Designing a nanobody against a terminase small subunit

A lone arginine sits beside a stretch of small, mostly nonpolar side chains on the largely helical site considered here. The target is the terminase small subunit of an Alphaproteobacteria bacterium, possibly just one domain of it, and the binder is a 113-residue nanobody.

Target sequence: MTDAAKNNQEIDQELDALATIIKRAERDLADDKMLTIGGLPERTQAVCAKVAEMPVEDGRQYTARLNALISELDTLGKNIASQQQDLLERLTKMDDENPAQNEPEQNGPGQT

Starting nanobody: QVQLVESGGGLVQPGRSLRLSCAASGYFVRFLDMAWYRQAPGKQRELVASIEMFGDADYADSVKGRFTISRDNGKNTVYLQMNSLKPEDTAVYYCNVINLGYWGQGTQVTVSS

The predicted pose of the binder on its target:
């Protein structure tokens, strides 16, 4: 196996893995499971860097897949952020509905 | 998510130059297909220049030879060098990530005596 063919195989495998992880994460969000984006942006950047280092003729074959991956990751990140905001709003309403239980901690540690 | 901030616009005389900057956050501009658009009063927004991941650039016919799109990966910034400016280049210029729908707020370029 040539170095170029081995590099293409590694890129194909990583792109497939990332696409699969993102699709599973999208399904998990639809089921109201709590998620973080984790290291997906960094892994996506790494595969983009590998493609960018290829000869142009070889790298262009991945352009459509990379664009799709970046777009789906962007959507995933927006959806995770929305989930986190919804959770924060629910926790704030719980504090308002139980003021006596919350008054001693109004000056407490930063919220997460 | 990607945030875009344009700068470098202003009022200049015909024949002069400006360099617009688009600072990005979220993803690296090195890997994004980026574009400059402009919109003059009463007109539709039009593509001015684009740059793809592998460095190929494309330009509207009205700006070819006068404008150059480039990027600085270290600063995560895309530039539009605008030389030999004409009154018809007067517009709000917007930076855009192609196919993701992110736009900056725009920077005004006015070419007038």
């Amino acid at each position: 196996m040539t170095d170029a063919a081995k590099n293409n195989q590694e890129i194909d495998q990583e792109l497939d893995a990332l696409a699969t992880i993102i699709k599973r994460a999208e399904r998990d969000l639809a089921d109201d499971k709590m998620l973080t984006i984790g290291g997906l942006p960094e892994r996506t950047q790494a595969v983009c860097a590998k493609v960018a280092e290829m000869p142009v003729e070889d790298g262009r074959q991945y352009t459509a897949r990379l664009n799709a991956l970046i777009s789906e990751l962007d959507t995933l990140g927006k959806n995770i952020a929305s989930q986190q905001q919804d959770l924060l709003e629910r926790l704030t309403k719980m504090d308002d509905e139980n003021p006596a239980q919350n008054e001693p901690e109004q000056n407490g540690p930063g919220q997460t | 998510q990607v945030q875009l901030v344009e700068s470098g616009g202003g009022l200049v005389q015909p024949g002069r130059s400006l360099r617009l900057s688009c600072a990005a956050s979220g993803y690296f501009v090195r890997f994004l297909d980026m574009a400059w658009y402009r919109q003059a009063p009463g007109k539709q927004r039009e593509l001015v220049a684009s740059i793809e991941m592998f460095g190929d650039a494309d330009y509207a016919d009205s700006v070819k030879g006068r404008f150059t799109i480039s990027r600085d990966n270290g600063k995560n910034t895309v530039y539009l060098q605008m030389n030999s400016l004409k009154p018809e280049d007067t517009a709000v210029y917007y930076c855009n990530v192609i196919n993701l729908g992110y736009w900056g707020q725009g920077t005004q370029v006015t070419v007038s005596s």

Nothing was measured: the structures were predicted, and each mutation's effect was inferred from how the modelled interface was rated. Numbering is sequential along each chain, without an antibody scheme.

At the start, the binder's CDR1 lay against target Q45, C48, A49, I70 and L73. CDR2 covered the target patch around V51 and A52 and formed salt bridges with the arginine, R60, while CDR3 reached target S71, D74 and K78. All mutations were in the binder, each made on the best design so far, the working design.

1. Y27M, R30A, E52G and F54N together weakened the modelled interaction. In CDR1, Y27 had rested on target I70 and L73, and R30 had grazed A49 and A52. In CDR2, E52 had paired with target R60, and F54 had covered V51, A52, V56, G59 and R60. The mutant could not be placed reliably, and the loss of two rings and an acid cannot be apportioned.

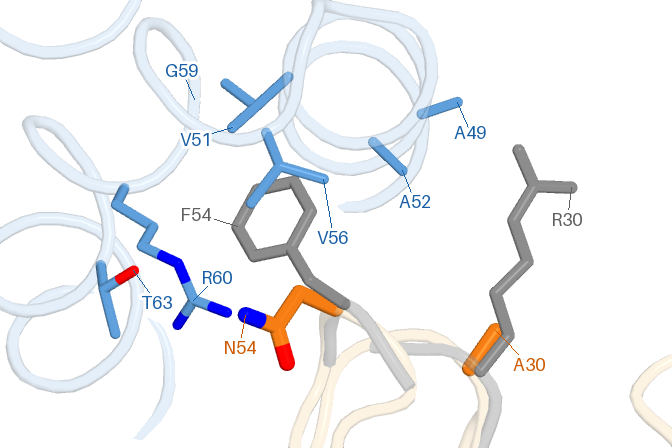
F54N and R30A laid onto the earlier pose near target A49, A52 and R60, with old side chains gray, new ones orange and target residues blue. Only one of the repeated predictions is pictured each time, with dashes for its possible hydrogen bonds; the discussion ignores those that don't recur across predictions.

2. F31Y was predicted to bind worse. This CDR1 ring had packed against target Q45, C48 and A49, and the tyrosine version had no dependable pose. The added hydroxyl may have lacked room or a partner on that mostly nonpolar surface.

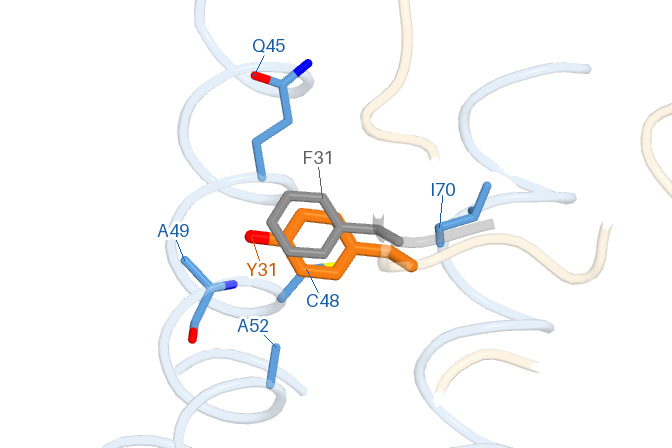
F31Y with target Q45, C48, A49, A52 and I70.

3. L100Q, in CDR3, was disfavored by the calculation. Leucine had leaned on target S71. Glutamine could in principle hydrogen-bond to a serine, but no clear binding arrangement emerged.

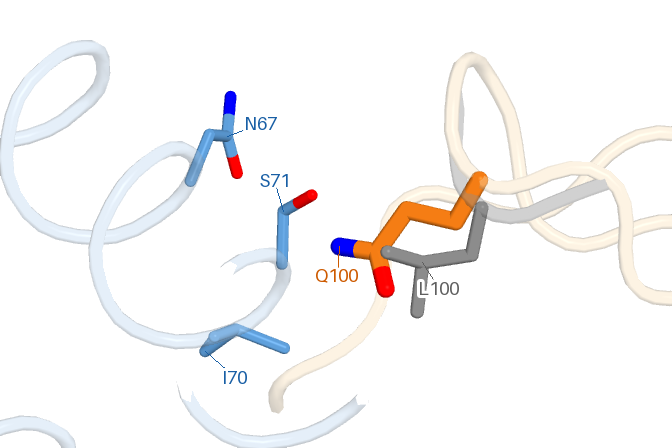
L100Q on the earlier pose, beside target N67, I70 and S71.

4. With L100T, the modelled interaction got weaker. Threonine is shorter and more polar than the leucine that had touched target S71, and the placement was again uncertain. Both results suggested a preference for nonpolar packing here.

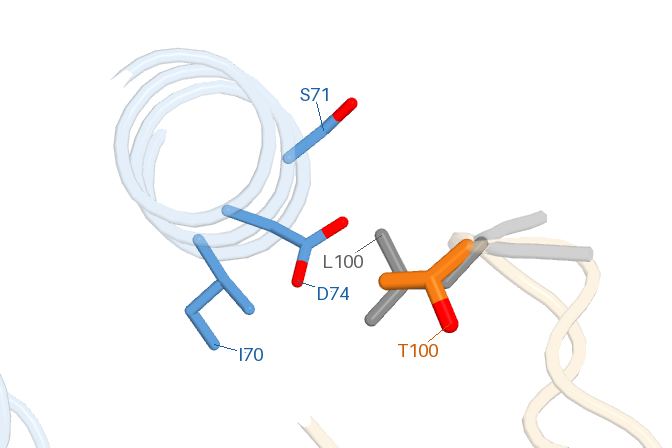
L100T on the earlier pose, near target I70, S71 and D74.

5. M53L, D56E, I98A and Y102F were favored as a set and became the working design. In CDR2, L53 kept methionine's contact with target A52 but gave up V51 and L66, while the longer E56 retained the R60 salt bridge and also packed against that arginine. In CDR3, position 98 had no steady target contact before or after, and F102 lost tyrosine's hydrogen bond to target D74, only brushing D74 and K78. Elsewhere, binder F28 reached target P41, L32 packed on N67, and D33 gained a backbone hydrogen bond to N67. The loops may have settled differently, but no single mutation could be credited.

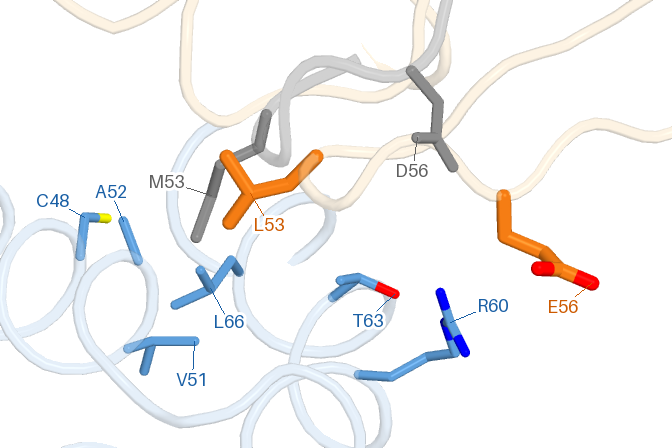
M53L and D56E with target V51, A52, R60 and L66.

6. D33N, E52Q, F54E and N99S made predicted binding far worse. Binder D33 had hydrogen-bonded to target N67, E52 had paired with R60, and N99 had touched N67 and made a backbone hydrogen bond to S71. No trustworthy pose remained. Putting a charge on the nonpolar patch under F54 was a plausible cause, though any of the four could have contributed.

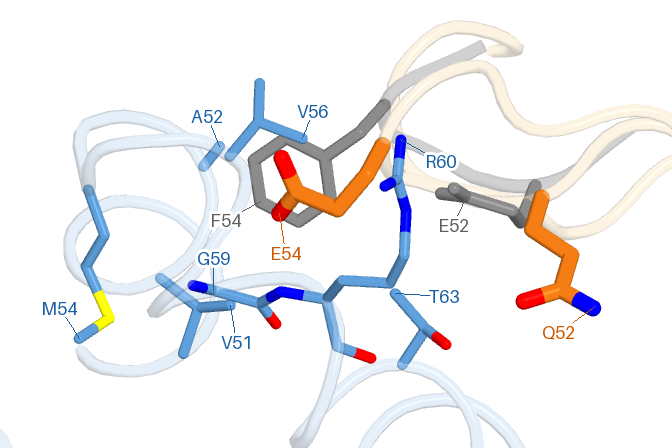
F54E and E52Q on the earlier pose, near target V51, A52, V56 and R60.

7. A98I, restoring the original residue, greatly weakened the modelled interaction and left the pose unresolved. A98 had no steady target contact, so contacts did not explain this. A small side chain may have let the base of CDR3 adopt the shape this design needed.

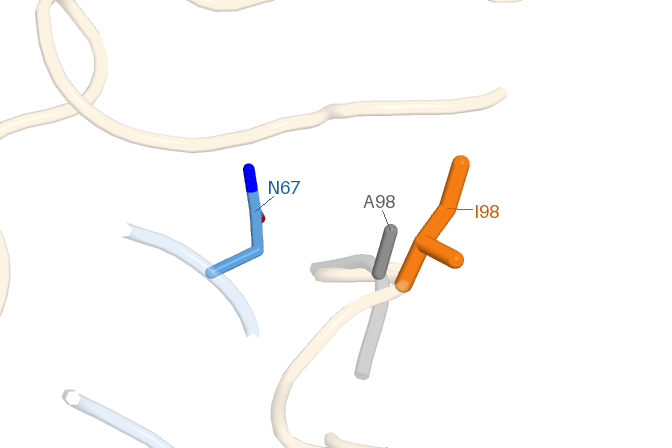
A98I on the earlier pose, with target N67.

8. The calculation strongly disfavored L53V. Leucine had packed on target A52, and the mutant found no convincing placement. Valine is shorter than either leucine or methionine and branches next to the backbone, so it may have fallen short or distorted CDR2.

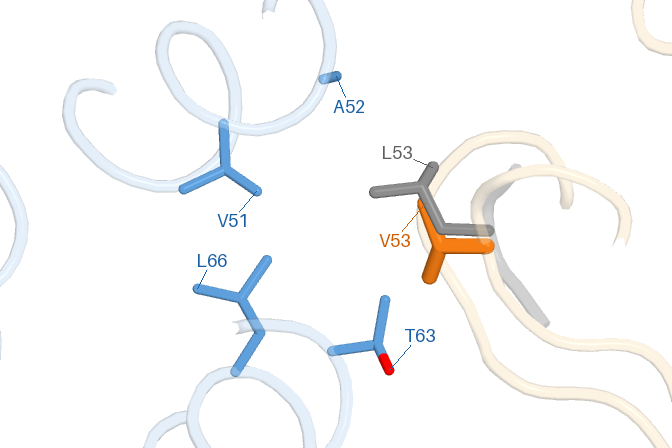
L53V on the earlier pose, near target V51, A52, T63 and L66.

9. F31K was predicted to bind much worse. The ring had covered target C48, A49 and A52, which offer nothing to offset a lysine's charge. The lack of a reliable pose was consistent with a need for nonpolar cover.

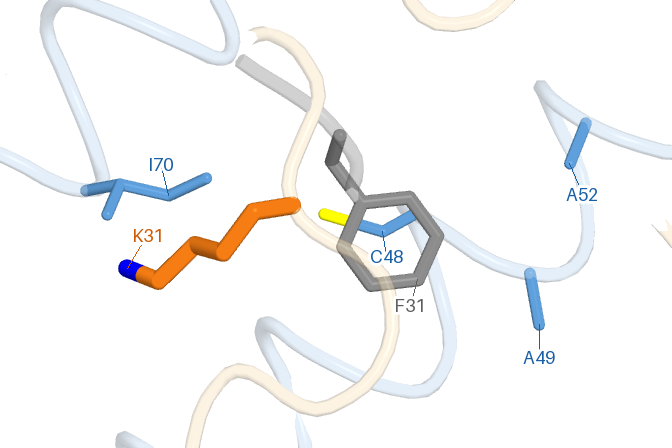
F31K with target C48, A49, A52 and I70.

10. A98Y was heavily disfavored, with no settled pose. As with isoleucine, there was no direct target contact to lose, and crowding within the binder was a possible explanation.

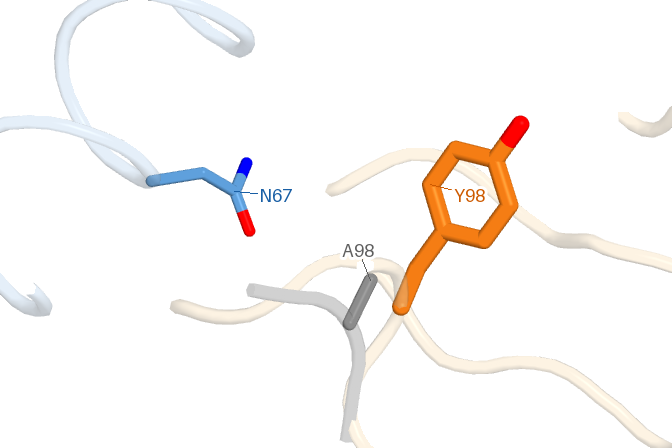
A98Y on the earlier pose, with target N67.

11. Combining L32W, D33Y, L53Y and N99Y made the modelled interaction much weaker. Binder L32, D33 and N99 had all met target N67, with L32 also on I70, while L53 had rested on A52. Four large rings probably overfilled these spaces, but the uncertain placement left the culprit unknown.

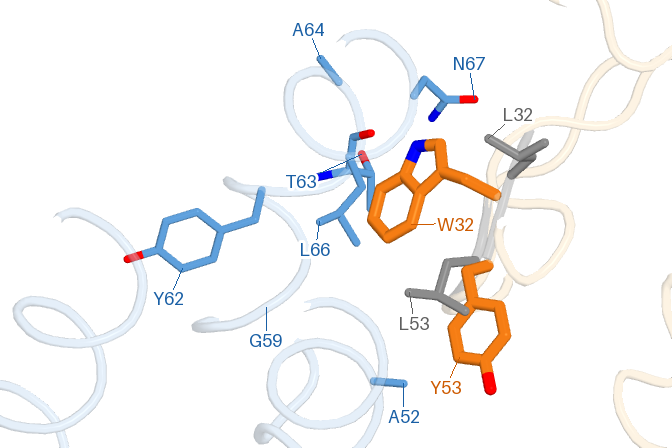
L32W and L53Y on the earlier pose, near target A52, T63, L66 and N67.

12. F28L, D33Y, F54N and E56D together were predicted to bind far worse. Binder F28 had spanned target P41, T44, Q45, I70 and L73, and F54 had made a similarly broad contact around V56. The set removed both rings, replaced D33 at target N67 and shortened the acid paired with R60. No credible pose was found, and the effects could not be separated.

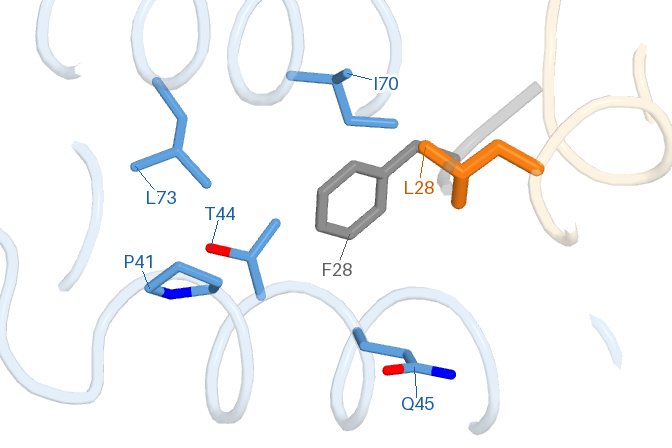
F28L on the earlier pose, among target P41, T44, Q45, I70 and L73.

13. E52D strengthened the modelled interaction and was carried forward. The shorter acid kept the salt bridge to target R60. Binder L53 gained contact with target T63, while N99 lost its packing on N67. Aspartate may have let CDR2 sit more snugly without giving up the charge pair.

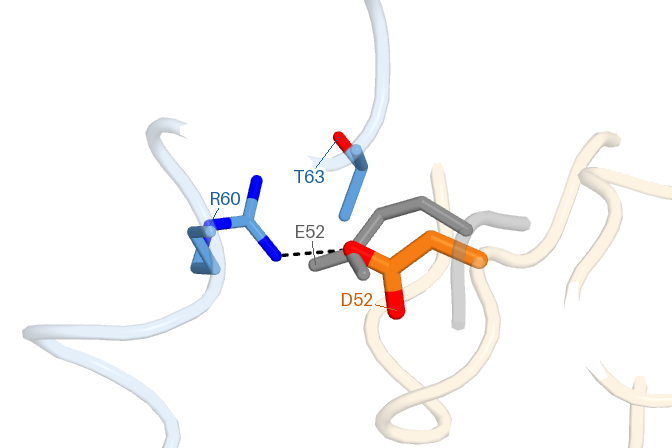
E52D with target R60 and T63.

14. L32I was disfavored. Isoleucine packed on target N67 and I70 just as leucine had, so the contacts did not account for the difference. Its branching may have suited CDR1 less well.

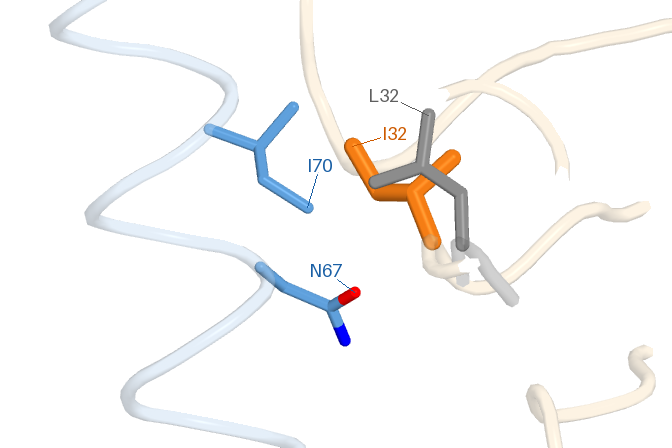
L32I with target N67 and I70.

15. For F31Q, predicted binding fell sharply. Phenylalanine had lain across target Q45, C48, A49 and A52, whereas the glutamine mutant could not be positioned with confidence. Tyrosine, lysine and glutamine all brought polar groups to a spot that apparently preferred a plain ring.

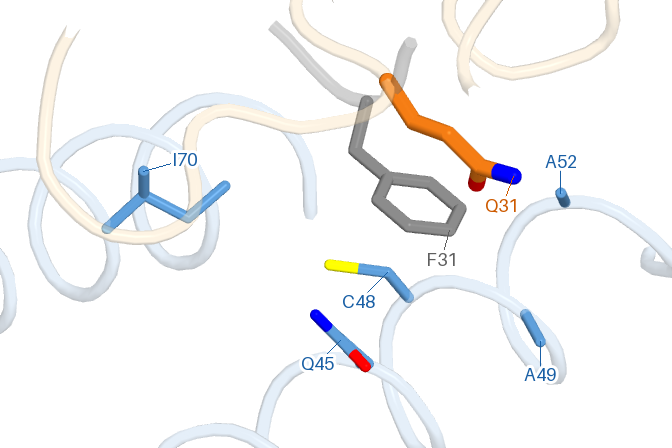
F31Q with target Q45, C48, A49, A52 and I70.

16. N99A was predicted to bind better and joined the working design. By then N99 had no steady target contact, whereas alanine packed on target N67 and made a backbone hydrogen bond to S71. Binder L100 shifted from target S71 to D74. The smaller side chain probably let the CDR3 backbone approach the helix.

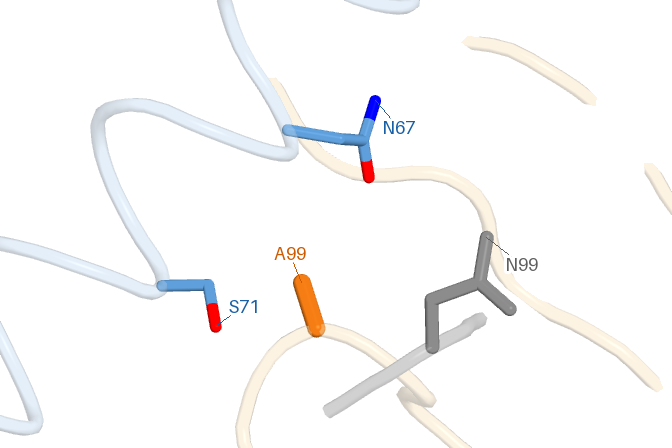
N99A with target N67 and S71.

17. Y27F left the modelled interaction far weaker, without a dependable pose. In the working design, this CDR1 tyrosine packed on target P41 and Q45. Only its hydroxyl was removed, and no hydrogen bond to the target had been seen, so the contacts left the large effect unexplained.

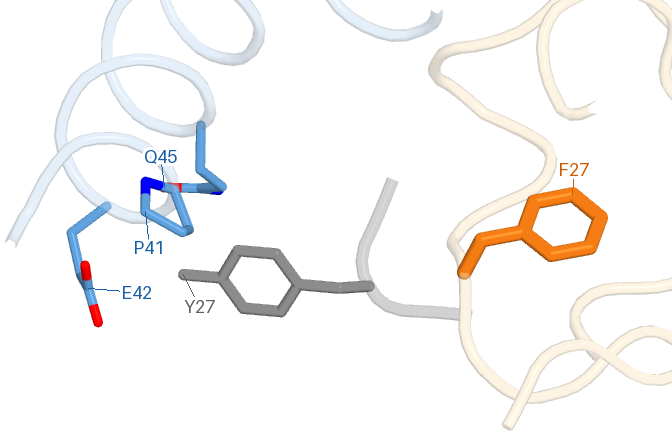
Y27F on the earlier pose, near target P41, E42 and Q45.

18. L100F was predicted to bind worse. Leucine had packed on target D74, and the ring touched I70 and S71 as well. The wider contact brought no benefit, perhaps because the extra bulk disturbed CDR3. With the polar replacements, this pointed to a medium-sized nonpolar residue.

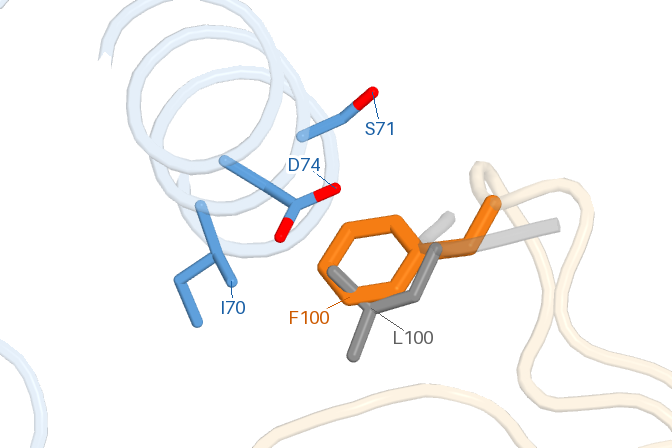
L100F with target I70, S71 and D74.

19. Y27F, F28W, L32T and L100W were strongly disfavored, and no firm pose emerged. The set altered the binder rings lying on target P41 and Q45, the leucine on N67 and I70, and the leucine on D74. Y27F had been very costly alone, so little could be concluded about the other three.

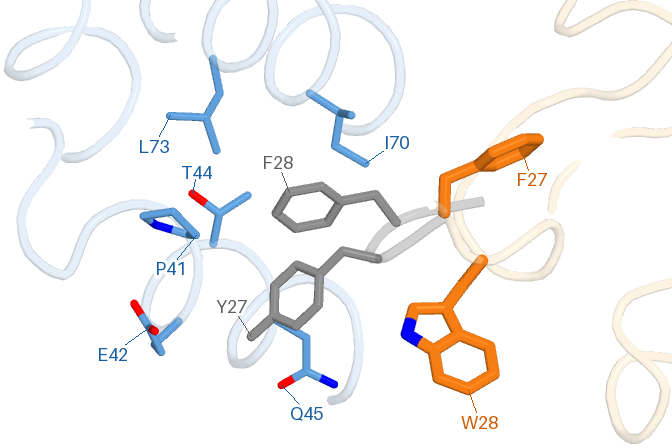
F28W and Y27F on the earlier pose, near target P41, Q45, I70 and L73.

The best design was mutant 16, carrying E52D, M53L, D56E, I98A, N99A and Y102F. It was predicted to bind far better than the start, with a confidently modelled interface.

Final nanobody: QVQLVESGGGLVQPGRSLRLSCAASGYFVRFLDMAWYRQAPGKQRELVASIDLFGEADYADSVKGRFTISRDNGKNTVYLQMNSLKPEDTAVYYCNVAALGFWGQGTQVTVSS

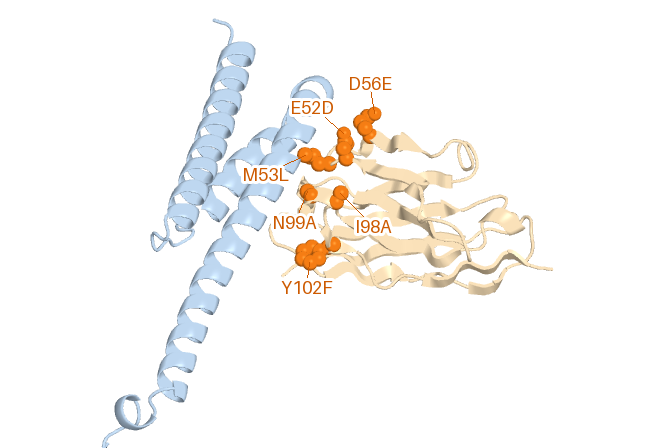
The final complex, with the target pale blue, the binder pale orange and side chains that differ from the start as orange spheres.

The predictions favor broad aromatic cover from the binder: Y27 on target P41 and Q45, F28 between P41 and L73, F31 over C48, A49 and A52, and F54 on the patch from V51 to T63. Single mutations supported Y27 and F31, while F28 and F54 were only changed in groups.

At target R60, they favor acids. Binder E56 held the final salt bridge, and aspartate was preferred at 52, although its own bridge was not among the final design's contacts. Around target N67 and S71, they favor hydrogen bonds from binder D33 and the backbone of A99, with alanine also at 98. Leucine suited binder positions 32, 53 and 100.

The changes to avoid, by these calculations, are polar groups at binder 31 or 100, a ring at 100, bulk at 98, branching next to the backbone at 32 or 53, and loss of the Y27 hydroxyl.